Target, a bacterial Trm112 family protein: MALDKDLLAILCCPETKQPVSLAEEGLILRVNEAIGRGGLQNRGKHGVTQRVEGGLVRADEKIFYPIRENIPVMLIEEGIPLEQIG

Starting nanobody (VHH): QVQLQESGGGLVQPGGSLRLSCAASGGTSRYSSMSWVRQAPGEGREWVSSISDDGGSTFYADSVKGRFTIARDNVKNTLYLLMDSLKSDDTAVYYCAKDVLIGNYYLYLHWGQGTQVTVSS

The site comprised the target's helical L7 and I10, a loop from L11 to P19, and loop residues around P72 and M74. Numbering is sequential along each chain and follows no antibody scheme.

In the binder's CDR3, Y105 lay against target L11, P72 and M74, and L107 against target L7, I10 and L11. Y106 and Y108 formed backbone hydrogen bonds with target C12 and I10, respectively. Binder S33 (CDR1) and D99 (CDR3) met target K17, F59 (CDR2) met target T16, and framework W47 covered target Q18 and P19.

All structures and effects here were predicted computationally, with no experimental testing. Each candidate was built from and compared with the reference, the best design up to that point.

## Candidate 1

R30S, Y106F and Y108F left predicted binding about the same and were not kept. Position 30 stayed off the interface. Both phenylalanines preserved the packing and backbone pairing, although position 108 lost its hydrogen bond to the target K17 backbone. Neither tyrosine hydroxyl therefore seemed essential.

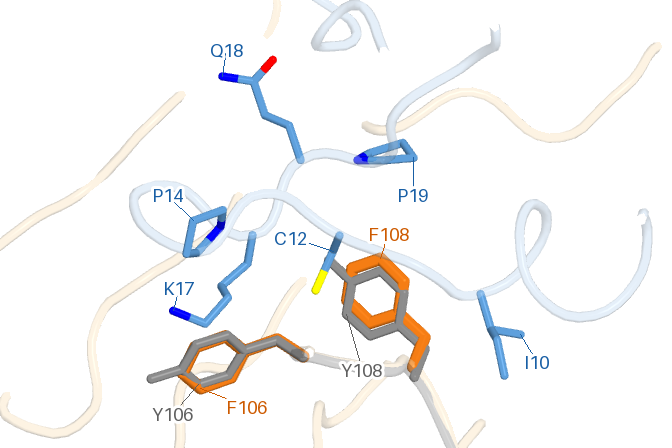
Y106F and Y108F beside target I10, C12, P14 and K17, with old side chains gray, new ones orange and target residues blue. The close-ups each come from a single predicted structure, whose polar contacts are dashed; the description keeps to bonds found in a majority of the models.

## Candidate 2

S33N with D99K was predicted to bind far worse. Both original residues had touched target K17, and the candidate had no reliable binding mode. Placing a lysine beside that lysine may have caused charge repulsion.

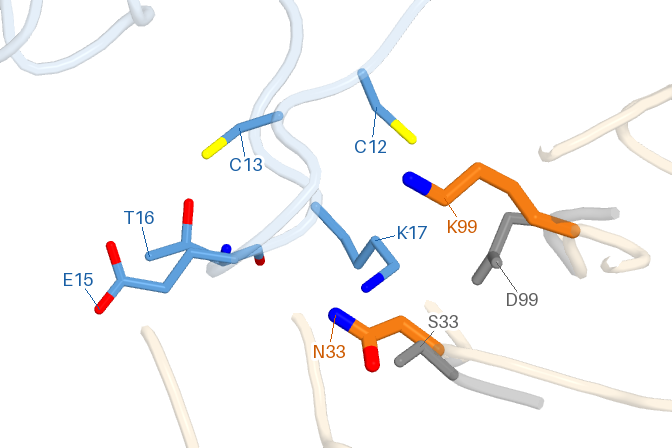
D99K and S33N overlaid on the reference pose, near target E15, T16 and K17.

## Candidate 3

The predicted effect of Y105R and L109Q was strongly negative. R105 still reached target L11 but lost P72, M74 and the hydrogen bond to the P72 backbone. L109 had only grazed target I10, so removing the ring from a hydrophobic patch was the likelier cause.

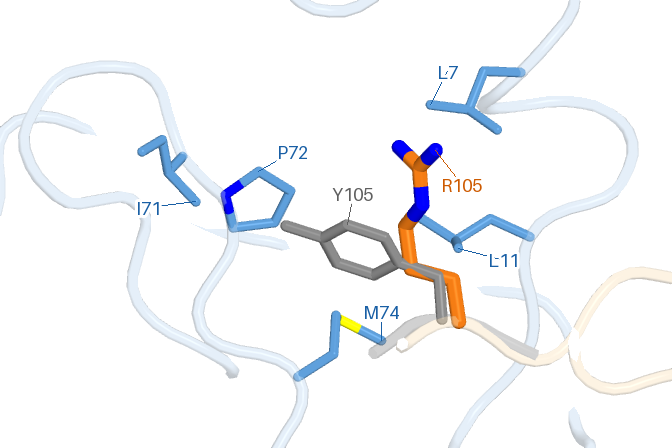
Y105R beside target L11, P72 and M74.

## Candidate 4

S33D and Y106E greatly underperformed in silico. No dependable complex emerged, although acids might seem suited to neighboring target K17. Y106 had rested on target P14 and K17, and glutamate probably could not replace its broad, flat surface.

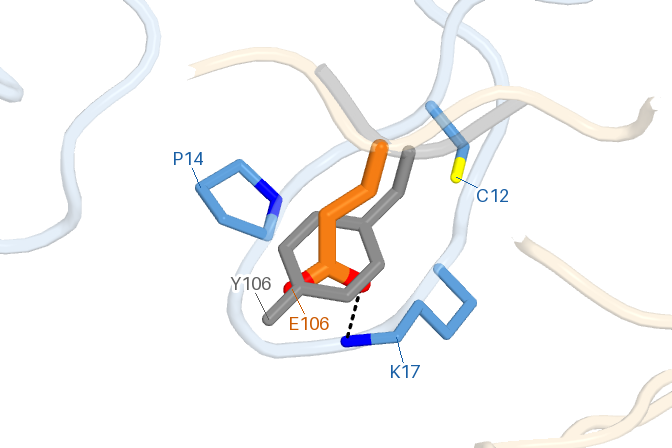
Y106E beside target C12, P14 and K17.

## Candidate 5

Y106L, L107Y and Y108L were predicted to weaken binding. The backbone pairing survived, Y107 kept the same partners, and binder W47 gained target A59. However, L106 lost target P14, while L108 lost packing against target I10 and the bond to K17. The leucines apparently lacked the tyrosines' reach.

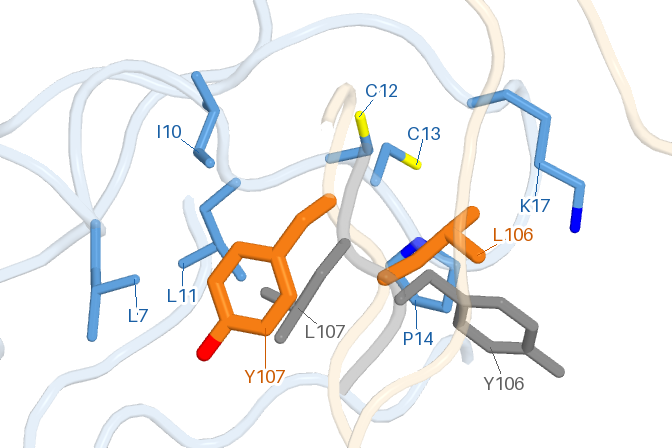
Y106L and L107Y beside target L7, I10, L11, P14 and K17.

## Candidate 6

With Y105H, Y106W and Y108K, the nanobody was expected to be a much weaker binder. It could not be placed with confidence. Tyrosines spanning the site from target M74 to K17 had changed together, so no single substitution could be blamed.

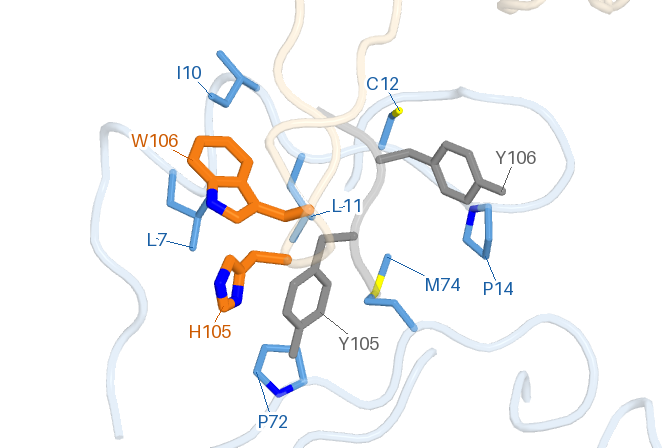
Y106W and Y105H overlaid on the reference pose, near target L11, P14, P72 and M74.

## Candidate 7

S33T and Y108N had a large negative predicted effect. Y108 had covered target I10 and C12 while reaching the K17 backbone. Asparagine may have been too short and polar for that role, though there was no trustworthy structure to check.

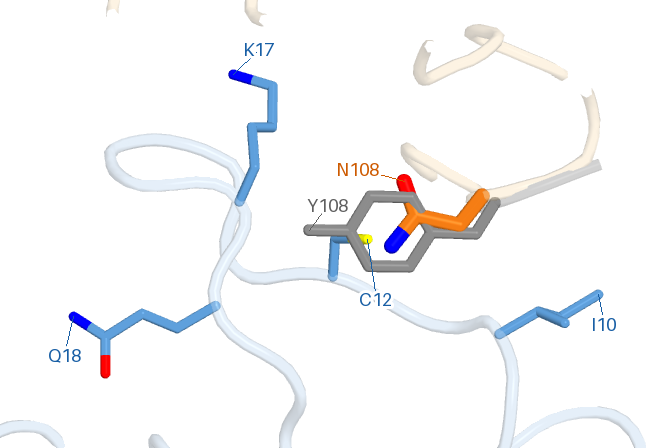
Y108N beside target I10, C12, K17 and Q18.

## Candidate 8

F59Y, D99N and L107P were predicted to weaken binding severely, leaving the binding mode unresolved. L107 had sat between the residues that paired with the target backbone. Proline could have distorted that stretch, and neutralizing D99 near target K17 may have contributed.

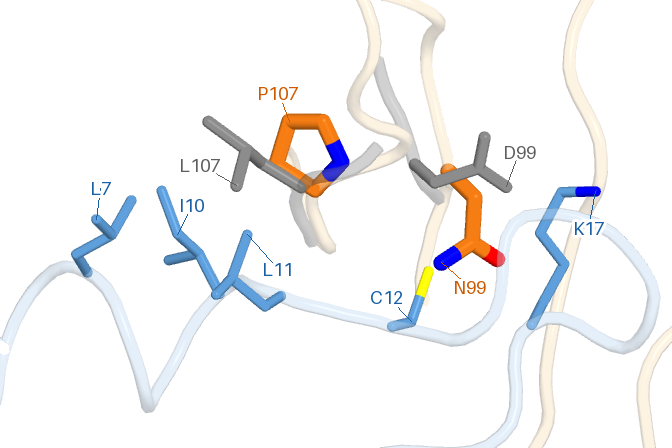
L107P and D99N beside target L7, I10, L11 and K17.

## Candidate 9

The candidate carrying Y106R, L107D and L109K was predicted to bind much worse. It found no convincing position on the target. Charged groups had replaced side chains facing target L7, I10, L11 and P14, where burying a charge would probably be costly.

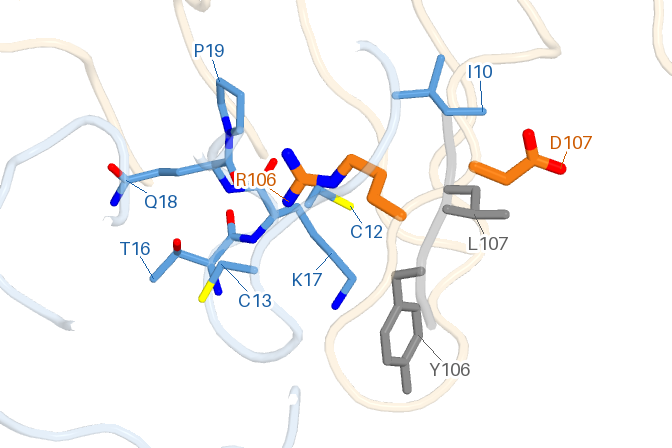
Y106R and L107D overlaid on the reference pose, near target I10, C12 and K17.

## Candidate 10

F59Y, L107V and L109F outperformed the reference in silico. Y59 stayed on target T16, the smaller V107 held target I10 and L11 but lost L7, and F109 made no consistent contact. Binder Y108 gained target P19, while S33 loosened from target K17. These mixed changes did not clearly explain the gain. All three substitutions were carried into the new reference.

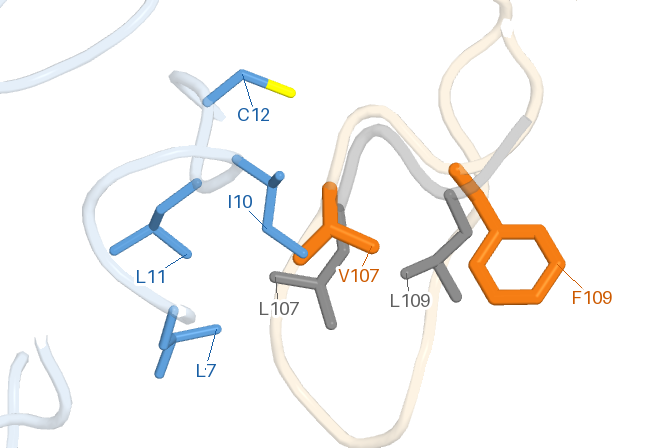
L107V and L109F beside target L7, I10, L11 and C12.

## Candidate 11

For S33R, Y59R and D99R, the predicted effect was strongly negative. No reliable complex was obtained. The arginines replaced residues near target T16 and K17, plausibly crowding the loop and repelling its lysine.

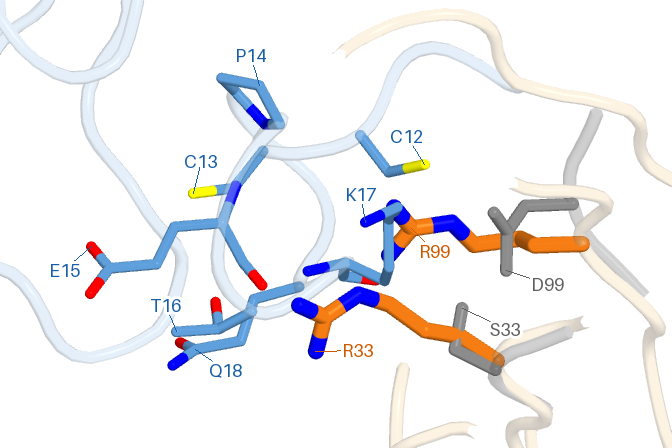
D99R and S33R overlaid on the reference pose, near target E15, T16 and K17.

## Candidate 12

S50H plus Y106M was expected to be a far weaker binder, and its placement was uncertain. S50 in CDR2 had lightly brushed target T16, K17 and Q18, perhaps leaving little room for histidine. Methionine also removed the ring that had met target P14.

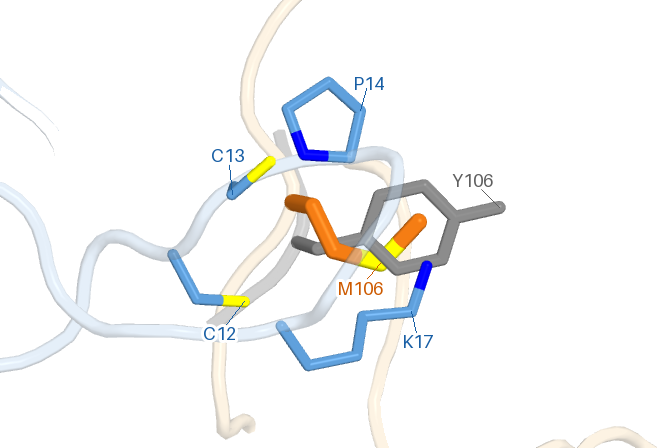
Y106M beside target C12, P14 and K17.

## Candidate 13

Y105V, V107R and Y108Q underperformed by a wide margin in silico, with no credible binding mode. Valine shortened the side chain that had reached target P72 and M74. The other substitutions made the surface facing target I10 more polar, probably a poor match.

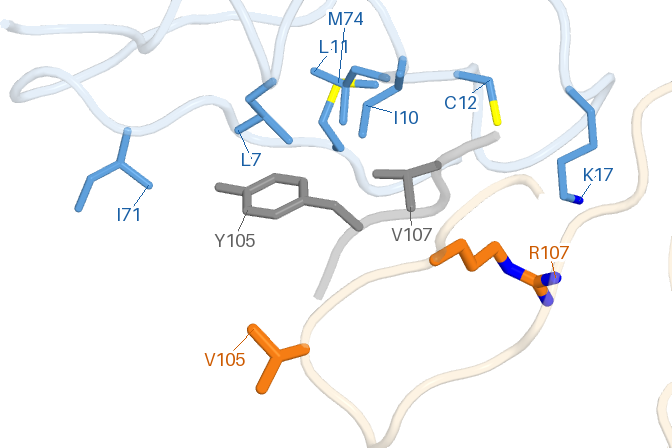
Y105V and V107R overlaid on the reference pose, near target I10, L11 and M74.

## Candidate 14

Y59T with D99E was predicted to bind far worse. The complex was too uncertain to interpret. Threonine removed the ring on target T16, and glutamate lengthened the acid beside target K17, so keeping that charge was apparently insufficient.

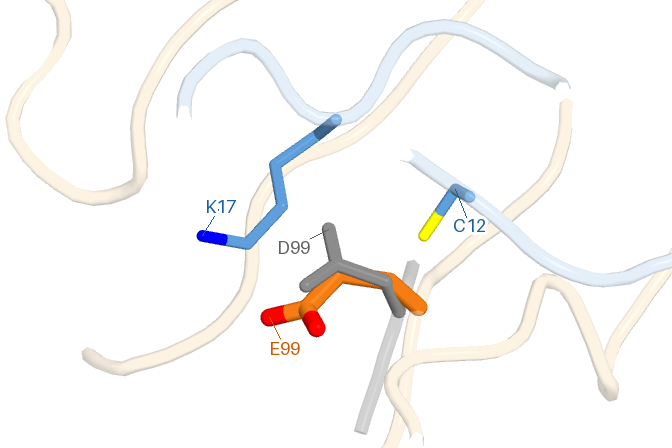
D99E beside target C12 and K17.

## Candidate 15

Y106T and V107Y were predicted to weaken binding greatly. T106 kept the backbone bond to target C12 and leaned on that residue, but lost P14 and K17. Y107 retained target I10 and L11. The lost aromatic packing seemed to outweigh a new salt bridge between binder D99 and target K17.

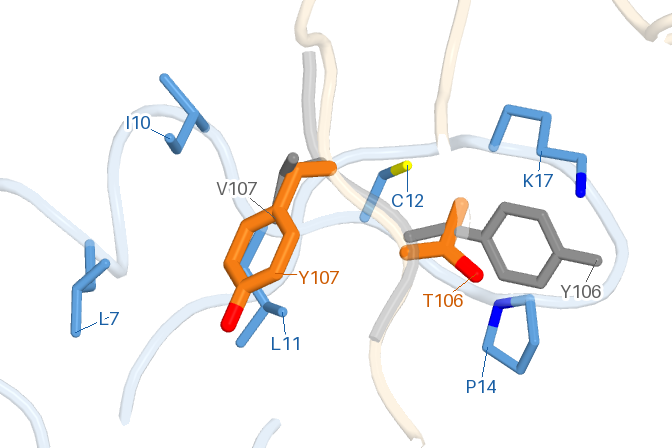
Y106T and V107Y beside target I10, L11, C12, P14 and K17.

## Candidate 16

Y105R, V107Y and Y108I had a sharply negative predicted effect and gave no dependable structure. Likely costs were the loss of the ring against target P72 and M74, and isoleucine's inability to make a side-chain hydrogen bond to target K17.

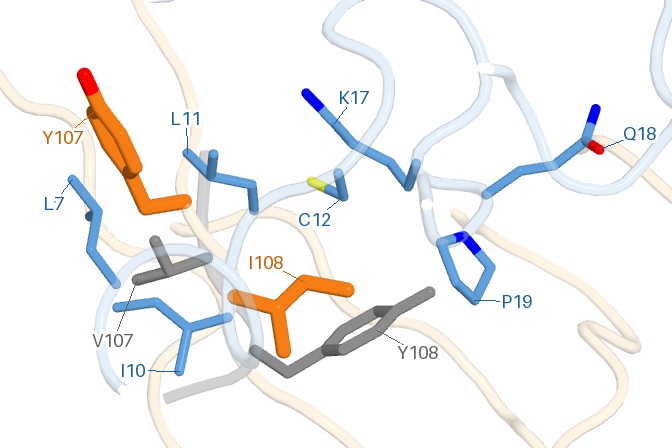
V107Y and Y108I beside target I10, L11, C12 and K17.

## Candidate 17

V107L and Y108R were predicted to strengthen binding. The restored leucine touched target I10 and L11, as valine had. R108 lost target P19 but kept the packing on I10 and C12 and the hydrogen bonds to I10 and K17. Arginine's long aliphatic stem and hydrogen-donating tip plausibly stood in for tyrosine's ring and hydroxyl. Binder S33 and S50 also settled against target K17, and Y59 gained target E15. Neither substitution was tested alone, and both entered the new reference.

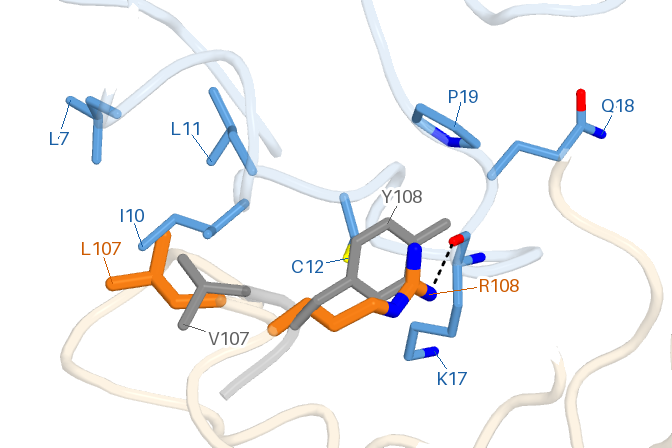
Y108R and V107L beside target I10, L11, C12, K17 and P19.

## Candidate 18

With Y59A, L107S and R108H, the candidate was expected to be a much weaker binder. It could not be positioned reliably. All three side chains became shorter, probably withdrawing contact from target E15 and T16, from I10 and L11, and from the K17 backbone.

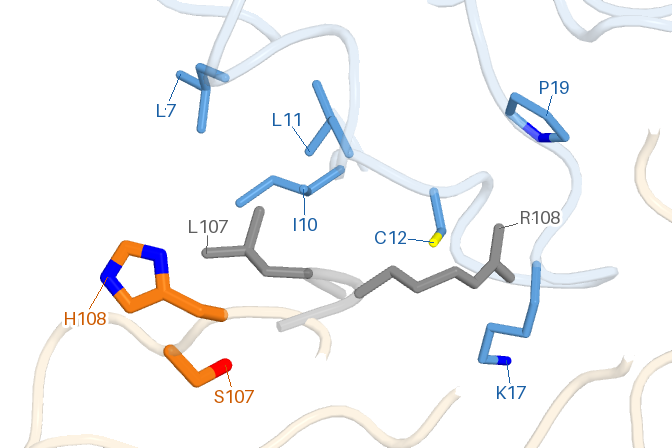
L107S and R108H overlaid on the reference pose, near target I10, L11, C12 and K17.

## Best design and what the predictions favored

Candidate 17 was the best overall and was predicted to bind better than the start, from which it differed by F59Y, Y108R and L109F.

Final sequence: QVQLQESGGGLVQPGGSLRLSCAASGGTSRYSSMSWVRQAPGEGREWVSSISDDGGSTYYADSVKGRFTIARDNVKNTLYLLMDSLKSDDTAVYYCAKDVLIGNYYLRFHWGQGTQVTVSS

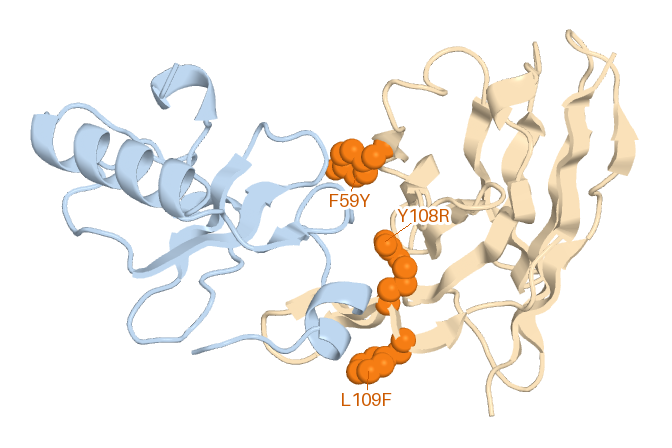
The whole final complex, with the target pale blue, the binder pale orange and the side chains changed by F59Y, Y108R and L109F as orange spheres.

The predictions favored an interface carried by CDR3 positions 105 to 108, with backbone pairing to target I10 and C12. Because substitutions came in groups, the preferences at each position remained inferences. Position 105 suited tyrosine against target L11, P72 and M74. Position 106 suited tyrosine or phenylalanine over target P14 and K17, and 107 suited leucine or valine on target I10 and L11. Position 108 accepted tyrosine, phenylalanine or arginine, each able to lie along target I10 and C12 and reach K17.

Around this core, the favored designs kept W47 on target Q18 and P19, an aromatic residue at 59 on target T16, and small serines at 33 and 50 along with aspartate at 99 near target K17. Position 109 was peripheral, although F109 touched target I10 in the final model. The predictions argued against combinations that stripped the rings from 59, 105 or 106, shortened 108, put proline or a polar or charged residue at 107, or added bulk or positive charge at 33, 50 or 99.